The target is a peptidase from Halopseudomonas xinjiangensis: MRCALLGALFCWPAFTYAGRDIGQDEALRLVEQGTIESLNVLIADALERFPGRFLQAELELDDGRYIYEIEIVTQERRVMELEYDAATRELLDVDEDD

The starting antibody Fv, with heavy (H:) and light (L:) chains each numbered sequentially, is: VH: QVQLVQSGAEVKKPGASVKVSCKASGYNFLEHYMNWVRQAPGQGLEWIGWIGIDVGVTKYNEKFKGRVTMTRDTSISTAYMELSRLRSDDTAVYYCATSLRLPHGALDYWGQGTLVTVSS VL: DIQMTQSPSSLSASVGDRVTITCKASQNIRKYLAWFQQKPGKAPKALIYSADKLQSGVPSRFSGSGSGTDFTLTISSLQPEDFATYYCQQGKRKPYTFGQGTKLEIK

Here is the predicted structure of the unmutated complex.
Amino acid sequence: MRCALLGALFCWPAFTYAGRDIGQDEALRLVEQGTIESLNVLIADALERFPGRFLQAELELDDGRYIYEIEIVTQERRVMELEYDAATRELLDVDEDD
Amino acid sequence: QVQLVQSGAEVKKPGASVKVSCKASGYNFLEHYMNWVRQAPGQGLEWIGWIGIDVGVTKYNEKFKGRVTMTRDTSISTAYMELSRLRSDDTAVYYCATSLRLPHGALDYWGQGTLVTVSS
Amino acid sequence: DIQMTQSPSSLSASVGDRVTITCKASQNIRKYLAWFQQKPGKAPKALIYSADKLQSGVPSRFSGSGSGTDFTLTISSLQPEDFATYYCQQGKRKPYTFGQGTKLEIK
Repeated sequence: MRCALLGALFCWPAFTYAGRDIGQDEALRLVEQGTIESLNVLIADALERFPGRFLQAELELDDGRYIYEIEIVTQERRVMELEYDAATRELLDVDEDD
Repeated sequence: QVQLVQSGAEVKKPGASVKVSCKASGYNFLEHYMNWVRQAPGQGLEWIGWIGIDVGVTKYNEKFKGRVTMTRDTSISTAYMELSRLRSDDTAVYYCATSLRLPHGALDYWGQGTLVTVSS
Repeated sequence: DIQMTQSPSSLSASVGDRVTITCKASQNIRKYLAWFQQKPGKAPKALIYSADKLQSGVPSRFSGSGSGTDFTLTISSLQPEDFATYYCQQGKRKPYTFGQGTKLEIK
């Protein structure tokens, strides 16, 4: 279940089955270590680009690069999948539902 | 324990419509997408589209746009795919499939398939 | 659309052989590549996701490798139950597309 809390804390996105993705605890450690940016920073950037509602996100490691994959639904009811370099905040890809 | 159970085989005449159902269990149906894929006899696999169950948003392969409608009934954890104006080359096994992780293009769990035969 | 090209289209092998099947994407799909096994009259069964991650319950003799455009499925020691058709599928860009399949037959 996806949620946000006012203030500094929000719910990490819904279920990651065992051993497939970087888990929530590891993601939090990476943010605390400064290895990657907070997911909230990237969600805010995604919604500024495409106004709508956050659906879910995953963190993955791809060839030594941490990637946030962020899914949103726009006000026009399009599902957008955005990929960010989690360390640099660079938007790497946008897959539009049109 | 994820299970997708589809409706039974159908025989249709050209010009008719078919609606295939896919009942899901063993996971949170609302949180994921249902994909539909078909396979003509002796042929490969072809993605038809998906429906995001919670938001109700659909994406269709352009090949089927205008003839396919995907819906769901969340009260019975069931997804539907309707294909209209059937032609003989729509004869295929139709599968529902889902993934519980991103990206939704990975299809980890499959229904048993529904044979749709279109003949005069 | 992203085209997925498998090779070979078919091959014959003996039990105990090491088998490799390749899949080439027409565009960079990073690691968003899955492998499926299908036996006649059955639904496809997922084997590998994210190019190299083994699905739960799949024997460890199956492995995947690759990133970008070139991907390989390897069966390290072929078993009788492995004779089937194998498909790759990209999940990077809609429409999600499959390779044409590779039929693995008993020699």

Every structure and outcome here reflects how a computational model sees the interface, and none comes from a lab measurement.

## H:L102->R

H:L102, in the third heavy-chain loop, rests against target Q56, E58 and E69, and its backbone hydrogen-bonds to E58. How does the H:L102->R variant compare with the starting design? Its predicted affinity is a close match, so leucine stays.

Arginine still touches target Q56 and forms a salt bridge with E71, while L:Y32 gains a hydrogen bond to target E69. These additions may simply offset the leucine contacts that disappear.

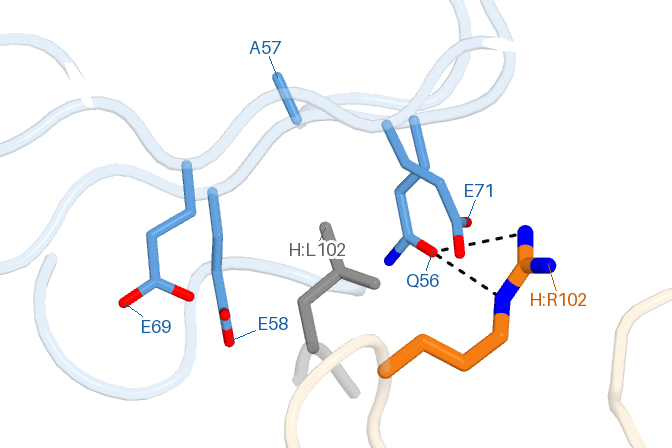
H:L102->R near target Q56, E58, E69 and E71, with the old side chain in gray, the new one in orange and target residues in blue. Throughout, dashed lines are the polar contacts of just the one model drawn; only those that persist from model to model count as bonds in the text.

## L:K94->N

L:K94, in the third light-chain loop, forms a salt bridge with target D95. Is L:K94->N worth making? Probably not: binding is predicted to fall sharply, and lysine is retained.

The variant has no reliable placement on the target, so its contacts cannot be read. Asparagine is shorter and uncharged, which suggests that lysine's charge and reach help anchor the complex.

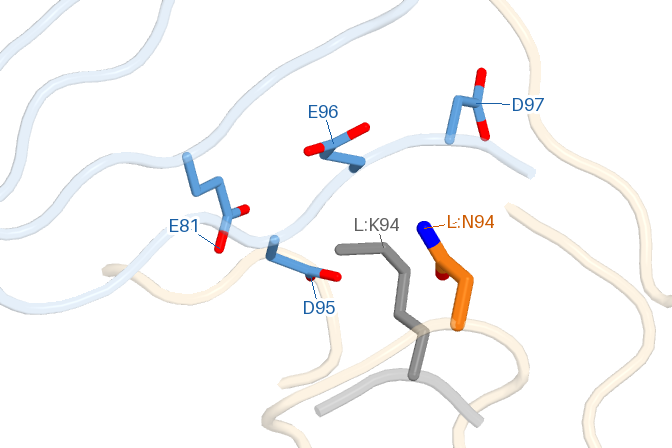
L:K94->N with target E81, D95, E96 and D97.

## H:E31->D

H:E31 only grazes target M1, R2 and Q56. Would H:E31->D be expected to raise or lower binding? Most likely neither, so the substitution is set aside.

Aspartate holds no lasting contact with the target, though the bond from L:Y32 to target E69 appears again. Shortening a peripheral side chain while keeping its charge probably changes little.

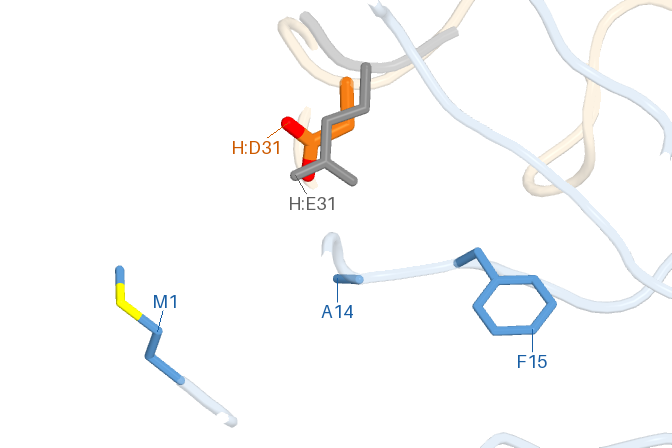
H:E31->D with target M1, A14 and F15.

## L:K53->N

L:K53, in the second light-chain loop, has no consistent partner on the target. Would L:K53->N make a stronger or a weaker candidate? The two look equivalent in the prediction, and lysine remains.

Asparagine finds no partner either, so there seems little to gain or lose here. L:Y32 once more bonds to target E69 without evident benefit.

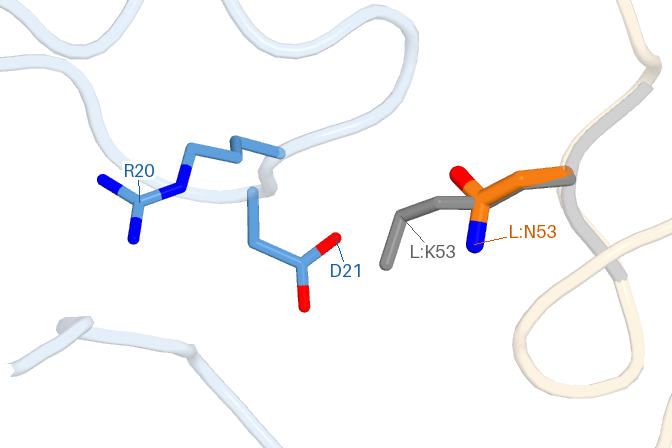
L:K53->N with target R20 and D21.

## L:Y49->E

The framework residue L:Y49 brushes target G19. Could L:Y49->E boost binding? No, predicted binding stays level, and the starting design stands.

Glutamate forms a salt bridge with target R20, H:R101 forms another with target E58, and L:Y32 bonds to target E69. Exposed charges must shed water to pair up, a cost that may cancel the reward.

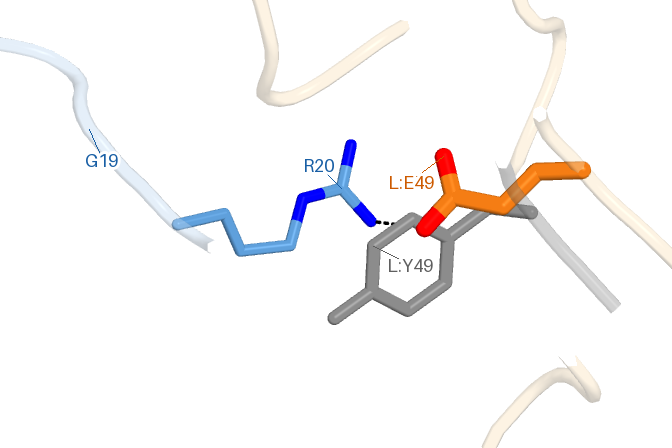
L:Y49->E with target G19 and R20.

## H:V55->I and L:K31->N

The backbone of H:V55, in the second heavy-chain loop, hydrogen-bonds to target R77, while L:K31, in the first light-chain loop, scarcely reaches target D62. How does a variant with H:V55->I and L:K31->N compare with the start? It is predicted to outperform it, and becomes the best design so far.

Isoleucine keeps the backbone bond and adds packing against target L55. Asparagine sits against target D62 and hydrogen-bonds to it. Nearby, L:Y32 trades its bond to target E60 for one to E69, and L:Y49 bonds to target D21. Both added hydrophobic contact and a better polar fit are plausible causes, but their shares cannot be separated.

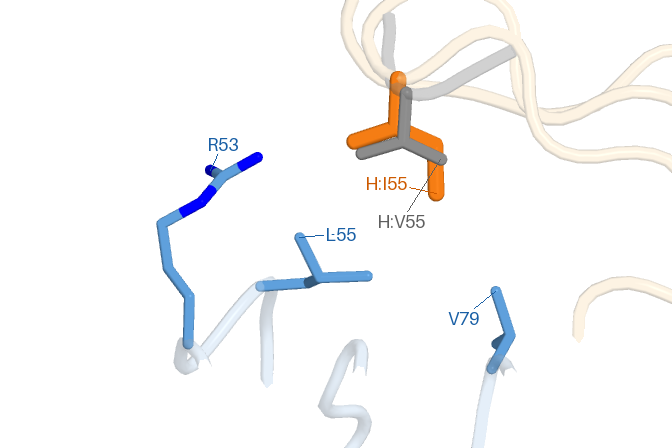
H:V55->I with target R53, L55 and V79.

## L:Y32->H

L:Y32 now lies against target E69 and E83 and hydrogen-bonds to both. Is L:Y32->H worthwhile? Probably, yes. A gain in binding is predicted, and histidine is carried forward.

The smaller ring keeps both hydrogen bonds but gives up the packing, and L:N31 loses its bond to target D62. Histidine may fit more easily between the acidic side chains, though the contacts alone do not explain the gain.

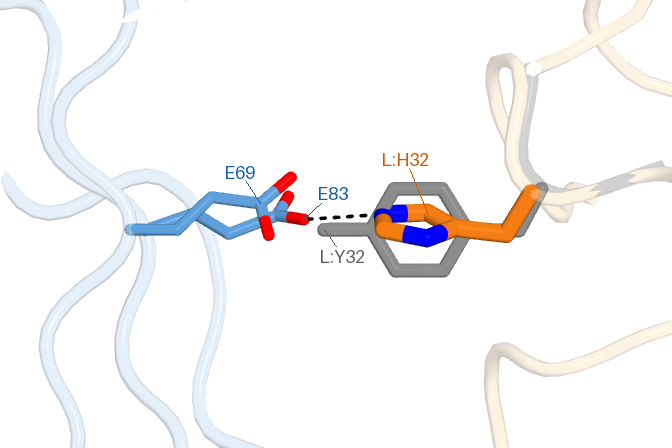
L:Y32->H with target E69 and E83.

## H:D108->H and L:R30->H

H:D108 makes glancing contact with target R20. L:R30 forms salt bridges with target E60, D62, E69 and E83 and leans on I67. Would H:D108->H with L:R30->H raise or lower binding relative to the best design so far? The prediction is much lower, so neither is kept.

H:H108 has no stable contact, and L:H30 only skims target E83. L:R93 gains a salt bridge to target D95, while L:K94 leaves target D97. Removing a long, positive side chain from the acidic cluster is the likeliest cause, although neither substitution is tested alone.

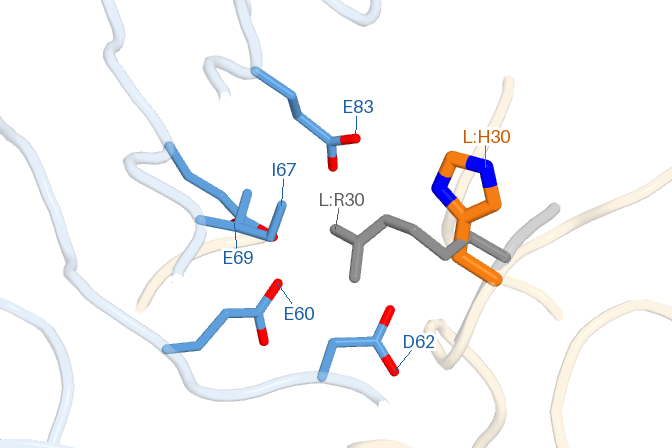
L:R30->H with target E60, D62, I67, E69 and E83.

## H:R101->N and L:N31->H

H:R101 presses against target R20 despite their like charges, and L:N31 rests on target D62. Would H:R101->N with L:N31->H give a stronger or a weaker candidate? Weaker, the prediction suggests, and both are dropped.

H:N101 disengages from the target, while L:H31 hydrogen-bonds to target E60 and D62. That looks attractive locally, but H:L102 loses its packing with target Q56 and A57 and its backbone bond to E58. A disturbed heavy-chain loop may outweigh the new bonds, though either substitution could be responsible.

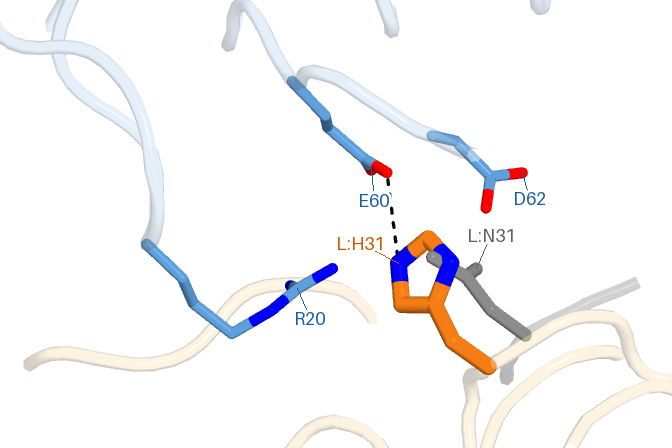
L:N31->H with target R20, E60 and D62.

## H:P103->L

H:P103 lightly touches target E69 and E81. Could H:P103->L strengthen binding? No, binding is expected to hold level, so proline stays.

Leucine settles against target E69, the H:L100 backbone bonds to target R20, and H:R101 moves away from that arginine. However, H:L102 loses its backbone bond to target E58. The loop seems to exchange one arrangement for a comparable one.

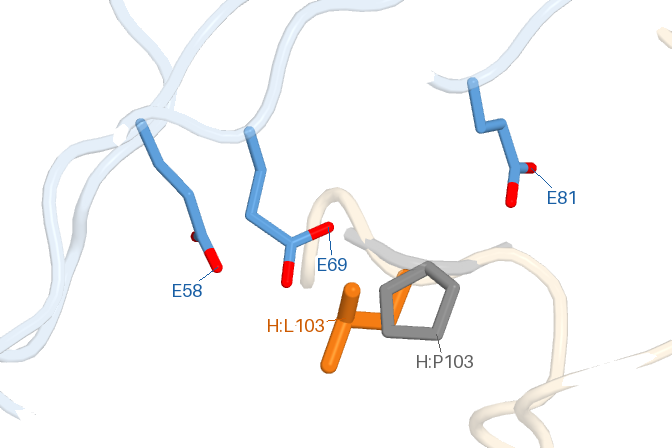
H:P103->L with target E58, E69 and E81.

## H:G56->D

H:G56 makes only faint contact with target R77. Is there a case for H:G56->D? Probably, yes: predicted binding improves, and this variant is now the best design so far.

Aspartate hydrogen-bonds to target R77 through its backbone. Elsewhere, the H:L100 backbone bonds to target R20, H:H104 bonds to target Q56, and H:R101 stops crowding target R20. A negative charge may suit the surroundings of target R77, but no salt bridge appears, so better seating of the loops could also account for the gain.

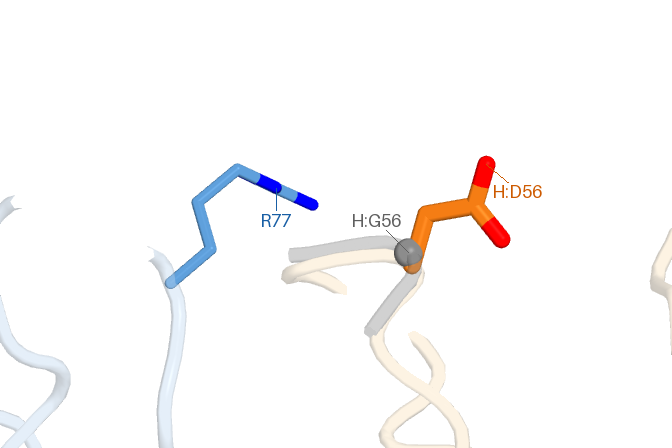
H:G56->D with target R77.

## H:L102->P and H:P103->L

H:L102 now covers target Q56, A57, E58, E69 and E71, with its backbone bonded to E58, while H:P103 grazes target E69 and E81. How does combining H:L102->P and H:P103->L compare with the best design so far? It falls short in predicted affinity and is discarded.

H:P102 retains packing only with target Q56 and E58, and H:L103 hardly engages. The bonds from H:H104 to target Q56 and from L:Y49 to target D21 also go. Proline cannot donate a backbone hydrogen bond, but earlier variants lose the bond to target E58 harmlessly, so reduced packing or an altered loop shape seems a better explanation.

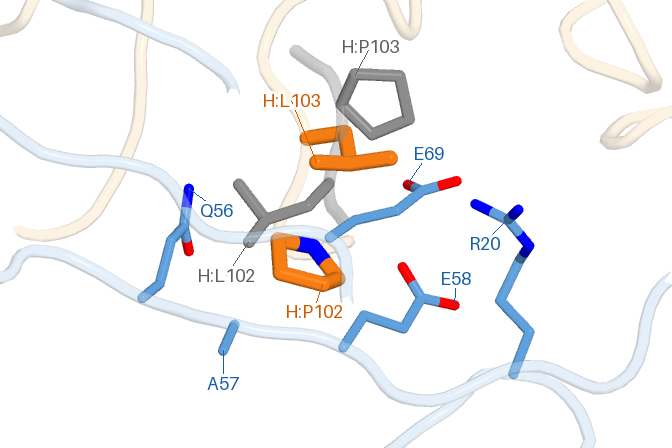
H:L102->P and H:P103->L near target Q56, A57, E58 and E69, with the old binder laid onto the new pose.

## H:V57->S

H:V57 nestles against target R77 and V79. Would H:V57->S pay off? Probably not, since a large drop in binding is predicted. Valine stays.

Serine barely reaches target V79, and its neighbors let go too: H:W50 of target V79, H:D56 of target R77 and H:K59 of target D97. A new salt bridge from L:K94 to target D97 does not compensate. Valine's branched, nonpolar side chain appears to support this whole patch in a way that small, polar serine cannot.

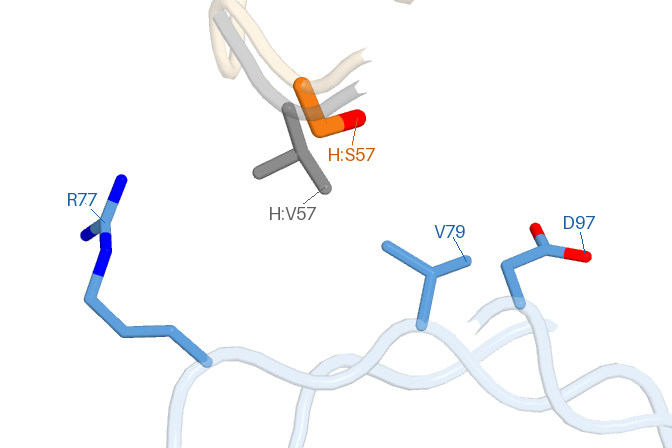
H:V57->S with target R77, V79 and D97.

## H:L100->F and H:P103->L

H:L100 bonds to target R20 through its backbone, and H:P103 just brushes target E69 and E81. Should H:L100->F with H:P103->L raise or lower binding? Neither, according to the prediction, so the pair is not adopted.

Phenylalanine makes no persistent contact, whereas H:L103 spreads across target A57, E58, E69, E71 and E81. Meanwhile, H:L102 withdraws from target A57 and E58, and H:H104 swaps its bond to target Q56 for one to E69. The loop seems to redistribute its contacts with no net benefit.

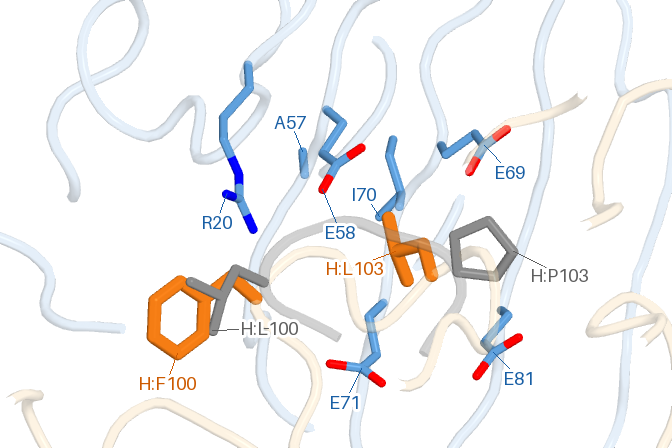
H:L100->F and H:P103->L with target R20, A57, E58, E69, E71 and E81.

## H:Y33->S

H:Y33, in the first heavy-chain loop, lies against target E71 and hydrogen-bonds to it. Is the H:Y33->S variant a stronger or a weaker candidate? It is modeled as weaker, and tyrosine is kept.

Serine has no regular contact, and the binder shifts on the target. H:I55 meets target R53 but loses its backbone bond to R77, and H:L102 slips off target Q56 and A57. Both side chains carry a hydroxyl, so tyrosine's advantage probably lies in the reach and packing of its ring.

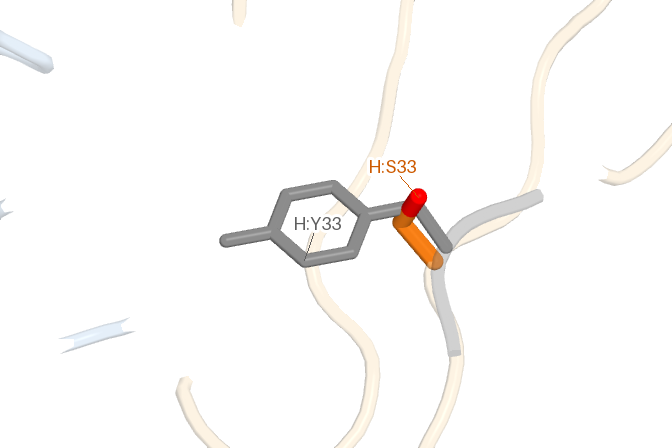
H:Y33->S, with the old binder laid onto the new pose and no target residue close enough to draw.

## L:H32->Y

In the best design so far, L:H32 hydrogen-bonds to target E83. Could restoring the original residue with L:H32->Y boost binding? No, it is predicted to reduce it, so histidine remains.

Tyrosine bonds to target E69 and E83 and packs against E83. These richer contacts do not explain the loss, but the result agrees with the earlier comparison: histidine is favored here both with and without H:D56.

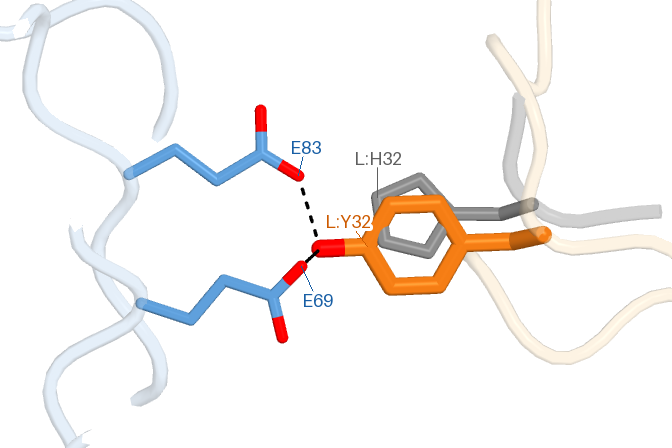
L:H32->Y with target E69 and E83.

## H:R101->W

H:R101 now has only marginal contact with target R20 and E58. How does H:R101->W measure up against the best design so far? Its predicted affinity falls short, and arginine stays.

Tryptophan merely grazes target R20. H:H104 gains bonds to target E60 and E69, and the backbone bond to target R20 passes from H:L100 to H:L102. However, H:W50 comes off target V79 and H:L102 off target Q56. Both variants that replace H:R101 disturb H:L102, hinting that the arginine helps position the loop.

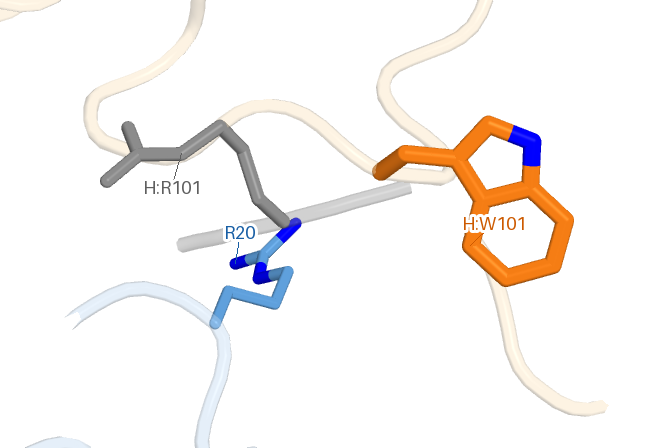
H:R101->W near target R20, with the old binder laid onto the new pose.

## The final design

The best design overall carries H:V55->I, H:G56->D, L:K31->N and L:Y32->H. It is predicted to bind far better than the start, with a confidently modeled interface.

Its sequence is: VH: QVQLVQSGAEVKKPGASVKVSCKASGYNFLEHYMNWVRQAPGQGLEWIGWIGIDIDVTKYNEKFKGRVTMTRDTSISTAYMELSRLRSDDTAVYYCATSLRLPHGALDYWGQGTLVTVSS VL: DIQMTQSPSSLSASVGDRVTITCKASQNIRNHLAWFQQKPGKAPKALIYSADKLQSGVPSRFSGSGSGTDFTLTISSLQPEDFATYYCQQGKRKPYTFGQGTKLEIK

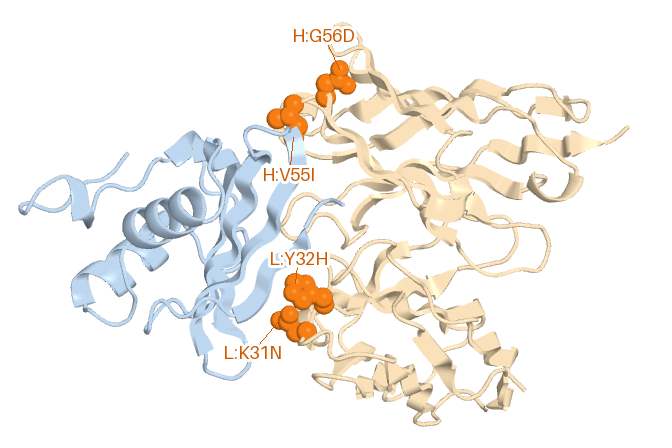
The whole final complex, with the target in pale blue, the binder in pale orange and side chains that differ from the start as orange spheres.

## What this target wants from a binder

The predictions favor long, positive side chains facing the target's acidic strands. L:R30 serves target E60, D62, E69 and E83, L:K92 and L:R93 meet target D93, and L:K94 pairs with target D95. Beside them, histidine is preferred over tyrosine at L:32.

On the heavy chain, the predictions favor nonpolar packing from H:W50 and H:V57 around target V79, a tyrosine at H:33 to reach target E71, and aspartate over glycine at H:56 beside target R77. H:I55 and L:N31 are supported only as a pair. H:L102 and H:H104 cover the area around target Q56 and E71, although arginine does about as well as leucine at H:102 in the starting design.

The changes to avoid most are asparagine at L:94, serine at H:57 and, probably, the loss of arginine at L:30. Serine at H:33 and tryptophan at H:101 also lower predicted binding, and proline at H:102 is suspect. An extra salt bridge or hydrogen bond is no guarantee of a predicted gain, especially when neighboring residues lose their packing.